The starting design is a 76-residue minibinder that lays two helices against a monooxygenase from Pseudomonadota.

Target sequence: MRVLLQVDFVFSPDALTGEALPAPLLALADSINREPGFVWKVWTFSEAAGRSGGVYLFENRACAEQYLAMHWLRLSEMGATDIRSIIFDISEPLSLINHAPIA

Starting binder sequence: ATEAEKRHVERMIRALEQSLIDSSKKERRLERAVEAARGDSRRYADLRKRLHHTRGFIRLGRSFLAEARAERAANQ

The predicted pose of the binder on its target:
């Protein structure tokens, strides 16, 4: 069953708001397409909160957990702090009423 | 690896190399700004945070550059 991974952390969102995206973020985005069970990601940020993050759809919980374990370490190495994450089950009936791209 | 895949790896290597050059210049500018801000604790703290994040991007870029170079070598 598909699950939703939410991640956010303290890291300046400046790189997401510039004229050109940094090559390391483009490489990261490209690499995520090859992660087991990955379906899609929305990259998120809040300038007001000083936080960056993402919302991901994975084919199953095991794939989301495997990705999160590796990505948490990567975020820590990048200097991100106060990393928050939750893997959610999805209410498919309610979400589909609102046209969520979960299938 | 297809020819399209090989071209993509080569473009990514070049972009990562240029990004590291640009980020290293930014790192040095921030280092100078941090030193200049020693008498202003709020500005100092902000600049140190920006420097920390810039260093994080440099490390990320180096990691992906190493992976891309290994992939190019494996394609030979």
């Amino acid at each position: 069953m598909r699950v939703l991974l939410q991640v956010d952390f303290v890291f300046s969102p400046d790189a997401l708001t510039g004229e050109a995206l940094p090559a390391p973020l483009l490489a990261l985005a490209d690499s995520i397409n090859r992660e087991p069970g990955f379906v899609w990601k929305v990259w998120t940020f809040s300038e007001a909160a000083g936080r960056s993050g993402g919302v991901y759809l994975f084919e199953n919980r095991a794939c989301a957990e495997q990705y999160l374990a590796m990505h948490w370490l990567r975020l820590s190495e990048m200097g991100a702090t106060d990393i928050r994450s939750i893997i959610f089950d999805i209410s498919e009936p309610l979400s589909l009423i609102n046209h969520a791209p979960i299938a | 690896a297809t020819e399209a895949e090989k071209r993509h790896v080569e473009r990514m290597i070049r972009a990562l190399e240029q990004s590291l050059i640009d980020s290293s210049k930014k790192e040095r500018r921030l280092e100078r700004a941090v030193e200049a801000a020693r008498g202003d604790s709020r500005r100092y703290a902000d600049l140190r945070k920006r420097l920390h994040h810039t260093r994080g991007f440099i490390r990320l870029g180096r990691s992906f550059l190493a992976e891309a170079r290994a992939e190019r070598a494996a394609n030979q």

On the binder's first helix, H8 hydrogen-bonds to target D30, while M12 and L16 cover target A23, P24 and A27. On the second, F57, L60 and F64 fill a largely hydrophobic surface that includes target F11, L25, L28 and M78, flanked by binder H52, H53 and R59. Every structure and outcome here comes from computation rather than measurement.

## Mutant 1

Can I order H53I with F57M without worrying about losing binding? Yes, binding is predicted to improve, and this becomes the working design. Binder position 53 moves from target F11 to S12. M57 keeps target F11, L25 and M78 while trading A15 for P22. Flexible methionine may fit better than a rigid ring, though either substitution could be responsible.

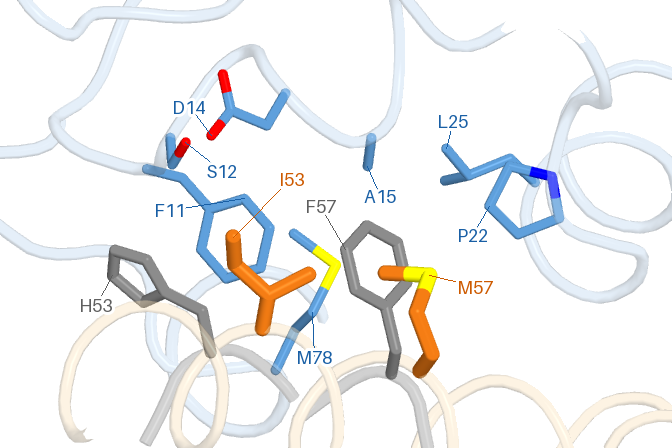
F57M and H53I near target F11, S12 and M78, with old side chains gray, new ones orange and target residues blue. In every panel, a dashed line is a polar contact in that particular model; the text goes by what most predictions agree on, which may be fewer bonds.

## Mutant 2

Could L16Y with G61R boost affinity for the target? No, predicted binding falls sharply. Binder L16 had covered target A23, P24 and A27, with G61 grazing P24. The mutant cannot be placed reliably, so crowding by the larger side chains is only a guess.

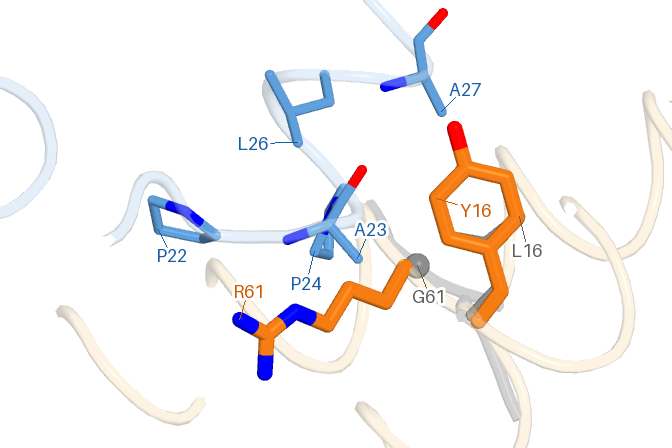
L16Y and G61R laid onto the earlier pose, near target A23, P24 and A27.

## Mutant 3

Do H8Y and L16Y render the binder less effective? Yes, much less effective in the prediction. Binder Y8 loses the hydrogen bond to target D30, and Y16 keeps only target A27, which binder M12 no longer reaches. The tyrosines may prevent the first helix from sitting closely.

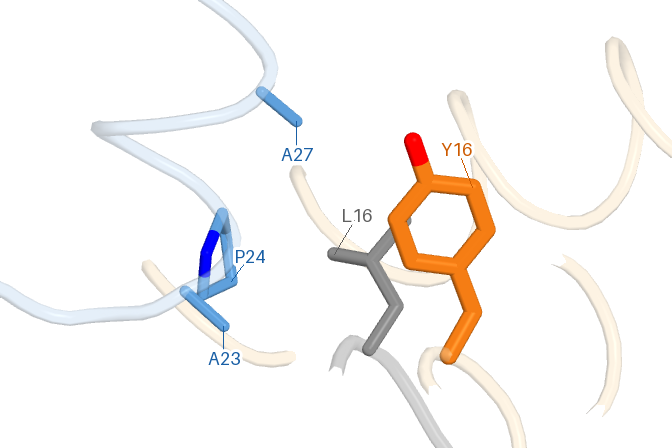
L16Y beside target A23, P24 and A27.

## Mutant 4

Can I make L16V and L60F without sacrificing binding? No, a large drop is expected. The shorter V16 reaches only target A23. F60 gives up target P24 and gains L25, L28 and M78, but binder F64 loses target L28 and S31, suggesting that the new ring displaces its neighbor.

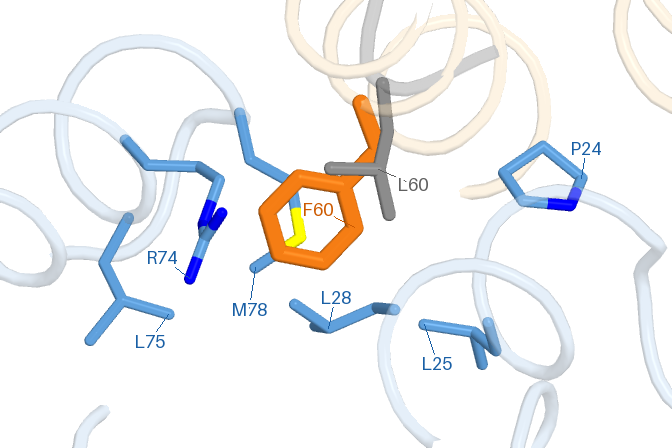
L60F among target L25, L28, R74 and M78.

## Mutant 5

Could I53N, G56T and M57V strengthen binding? No, they are predicted to weaken it greatly. N53 hydrogen-bonds to target S12 and T56 to the backbone of target M78, but V57 loses target F11, L25 and M78. The new polar bonds probably cannot repay that hydrophobic packing.

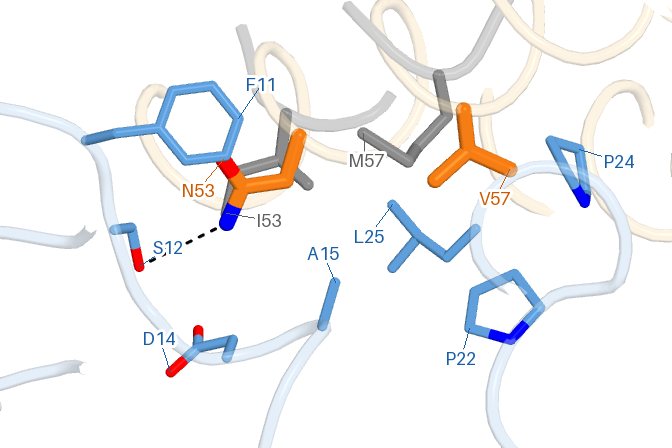
M57V and I53N near target F11, S12, P22 and P24.

## Mutant 6

Do H52R, L60R and F64S make a poorer binder? Yes, modelled binding is far weaker. R52 lets go of target F11 and G79, and little S64 abandons target L28 and S31. R60 bonds to the backbone of target E77, and the whole binder shifts, plausibly because its hydrophobic face has become polar.

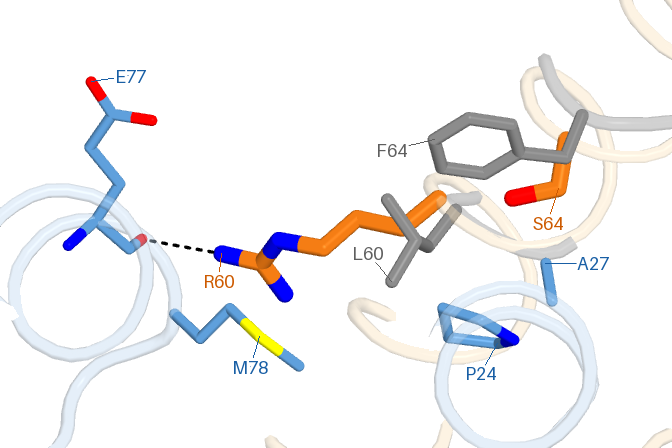
L60R and F64S near target P24, A27 and E77, with the old binder laid onto the new pose.

## Mutant 7

Is it safe to order L16K, R59G and L60T together? No, computed binding drops steeply, with no dependable placement on the target. Both binder leucines had touched target P24, and R59 had bonded to the backbone of target E77. Lost packing and a helix-loosening glycine could both contribute.

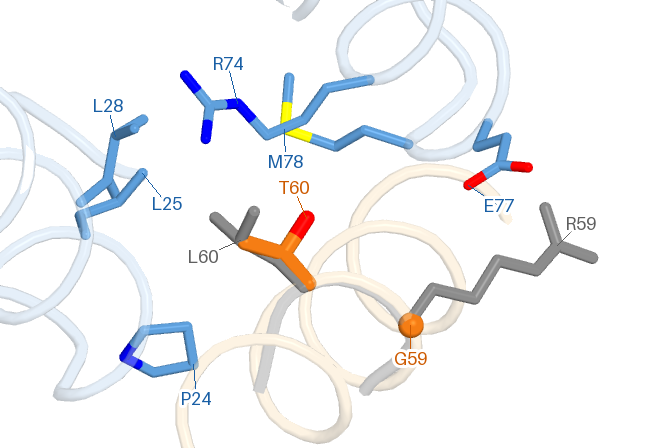
L60T and R59G laid onto the earlier pose, near target P24, R74 and E77.

## Mutant 8

Might L16Y with H52D raise affinity? No, expected affinity is much lower. Y16 again retains only target A27, and D52 leaves target F11 and G79. Binder H8 and M12 also lose contacts, again hinting that tyrosine is too bulky here.

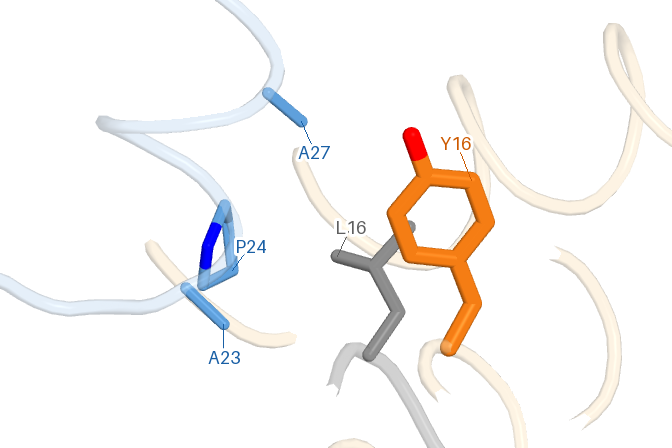
L16Y opposite target A23, P24 and A27.

## Mutant 9

Do M12H and I53K leave the binder less effective? Yes, by a wide predicted margin. K53 gains a salt bridge to target D14, but the more polar H12 leaves target A27 and D30, and binder H8 loses its hydrogen bond. Loosening the first helix seems to outweigh the new charge pair.

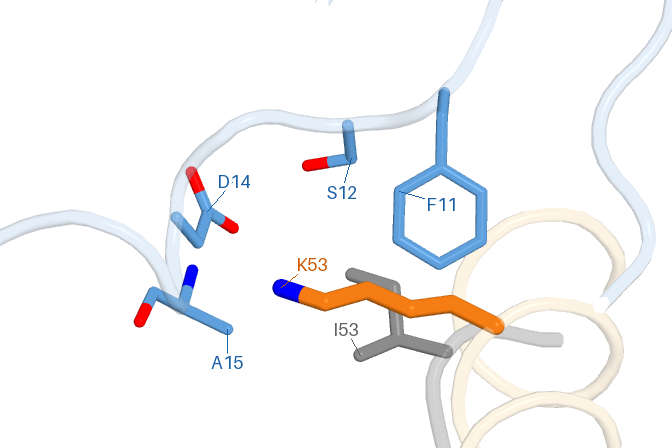
I53K near target F11, S12 and D14.

## Mutant 10

Can I order A66R without fear of losing binding? Yes, predicted binding improves, and A66R joins the working design. Neither side chain holds a lasting target contact, and binder R59 even loses its bond to target E77. The contacts do not explain the gain.

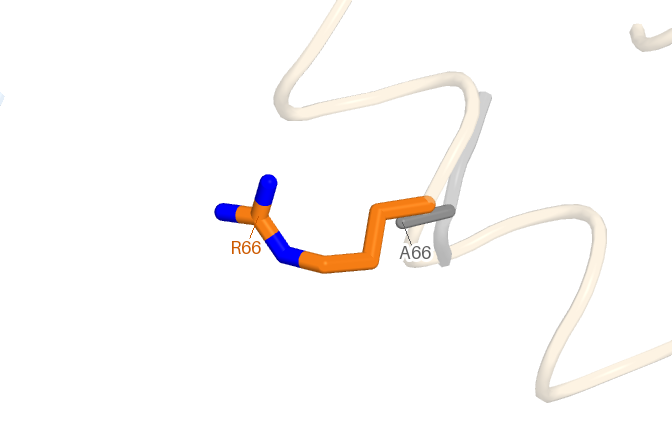
A66R on the binder, with no target residue near enough to draw.

## Mutant 11

Could L16P tighten binding? No, it is predicted to loosen it severely. P16 gives up target A23, P24 and A27. Proline also lacks the backbone NH that a helix uses for hydrogen bonding, so it may distort the first helix.

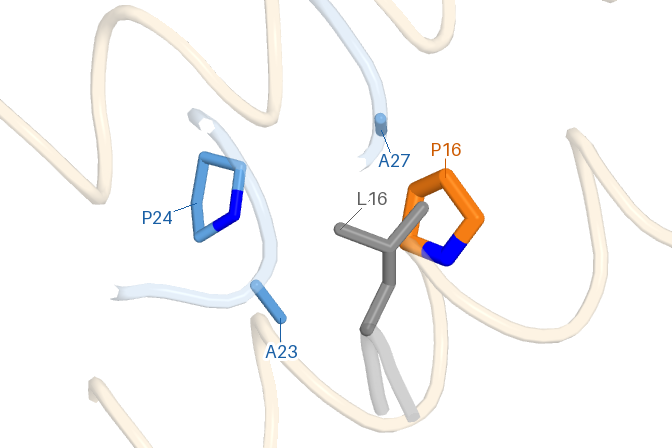
L16P near target A23, P24 and A27.

## Mutant 12

Do R59N, F64M and A70K render the binder less effective? No, it is modelled as more effective, and all three enter the working design. N59 restores the bond to the backbone of target E77. M64 keeps target A27 and L28 and swaps S31 for R74, while binder L60 gains target L25 and M78. Binder K70 makes no steady contact. Methionine may give its neighbor room to settle, but no substitution is tested alone.

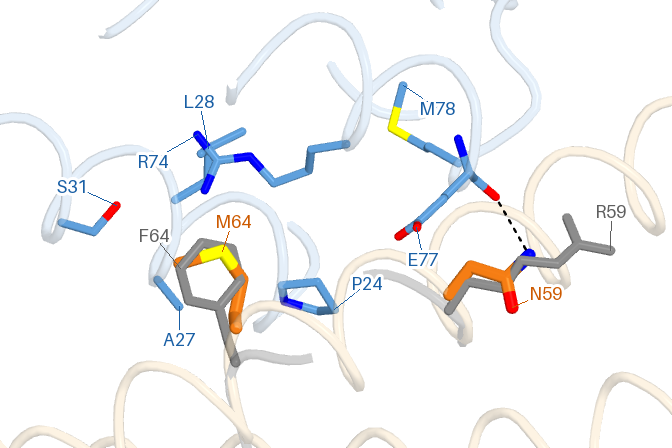
F64M and R59N near target A27, L28, R74 and E77.

## Mutant 13

Can I introduce L60R and still keep binding? No, predicted binding plunges, and no trustworthy pose emerges. Binder L60 had nestled among target P24, L25, L28, R74 and M78. Arginine would presumably bury a charge in this greasy patch, beside an already positive residue.

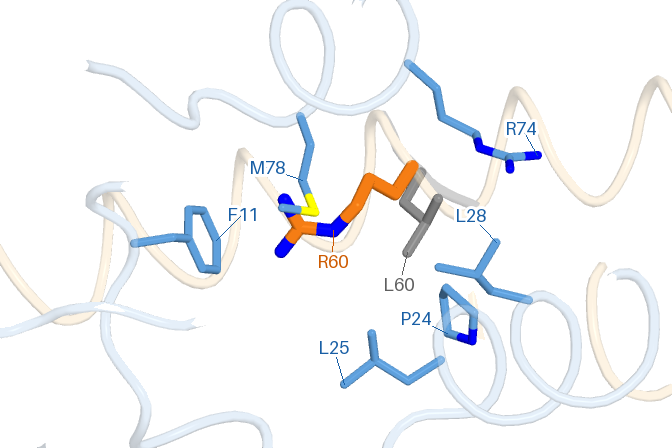
L60R laid onto the earlier pose, among target L25, L28, R74 and M78.

## Mutant 14

Could N59R with E67A boost affinity? No, predicted binding stays about level, so the working design is unchanged. R59 rests against target E77 and M78 instead of hydrogen-bonding, and A67 forfeits a salt bridge to target R74. Those polar links appear dispensable, unless the new packing compensates.

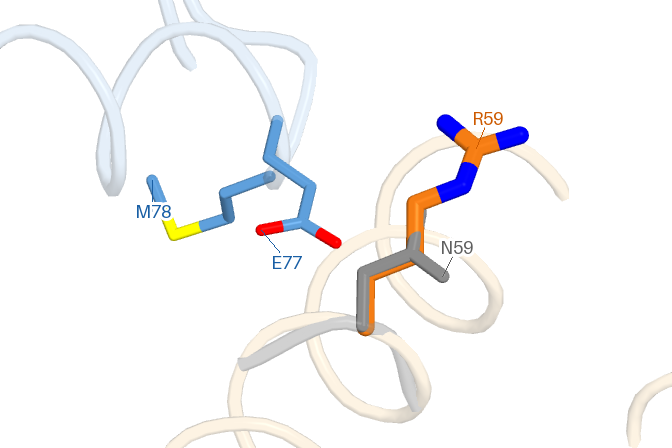
N59R beside target E77 and M78.

## Mutant 15

Do H8Y, I53H and E71K weaken the binder? Yes, greatly, according to the prediction. Y8 keeps its bond to target D30 and H53 bonds to the backbone of target S12, but binder H52 and M57 lose target F11. Salt bridges from binder E71 to target R34 and from binder K49 to target D14 also vanish. The new lysine may repel target R34.

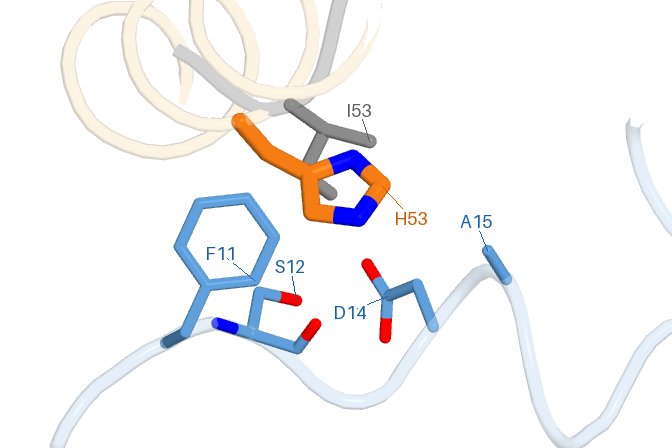
I53H near target F11, S12 and D14.

## Mutant 16

Can I order H52E without worrying about binding? Yes, it is expected to hold roughly steady, though the working design keeps H52. Glutamate only brushes target F11 and loses the bond to the backbone of target G79, suggesting that these contacts contribute little.

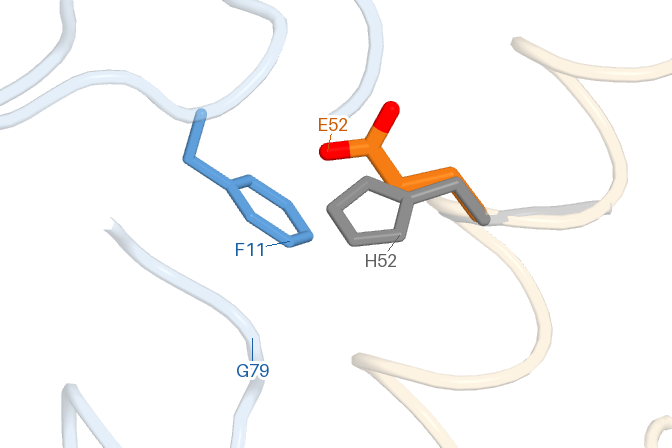
H52E near target F11 and G79.

## Mutant 17

Could K49R, L60P and S63N improve affinity? No, computed binding is far poorer. R49 loses the salt bridge to target D14, P60 retains only target M78, and N63 merely skims target E77. Proline probably both underfills the patch and disturbs the second helix.

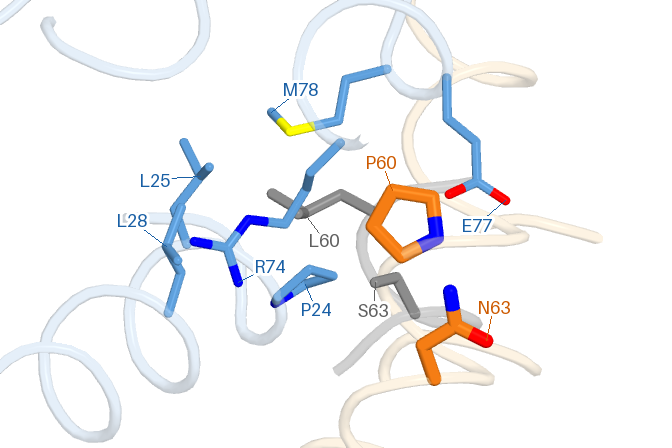
L60P and S63N near target L25, R74, E77 and M78.

## What this target wants

The best design is mutant 12, which carries H53I, F57M, R59N, F64M, A66R and A70K and is predicted to bind far better than the start.

Final binder sequence: ATEAEKRHVERMIRALEQSLIDSSKKERRLERAVEAARGDSRRYADLRKRLHITRGMINLGRSMLREARKERAANQ

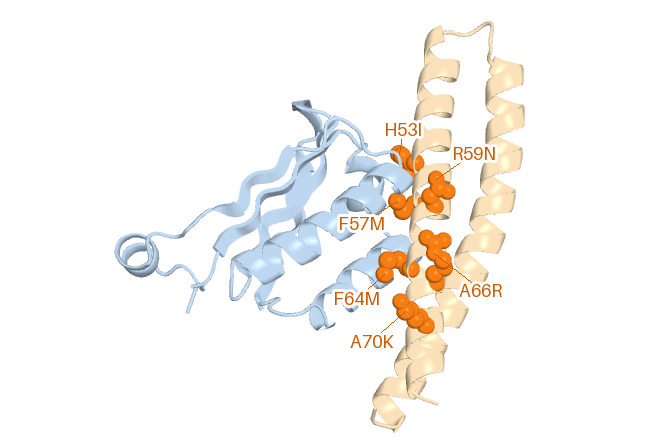
The final complex, with the target pale blue, the binder pale orange and side chains that differ from the start as orange spheres.

The predictions favor a nonpolar, nonaromatic core, with binder M57, L60 and M64 over target F11, L25, L28 and M78, and binder I53 alongside. On the first helix, they favor keeping M12 and L16 against the target's small alanine and proline side chains.

Around that core, the favored design has hydrogen bonds from binder H8 and N59 to target D30 and the E77 backbone, and salt bridges from binder K49, E67 and E71 to target D14, R74 and R34. Binder positions 52, 59 and 67 tolerate some change, and R66 helps for reasons the contacts leave open.

The predictions argue most directly against proline at binder position 16 and arginine at 60. Every other mutant replacing either leucine also fares badly, as do those with valine at 57, serine at 64, histidine at 12 or lysine at 71, though each includes other substitutions. Above all, the predictions favor preserving hydrophobic packing on both helices over trading it for extra polar bonds.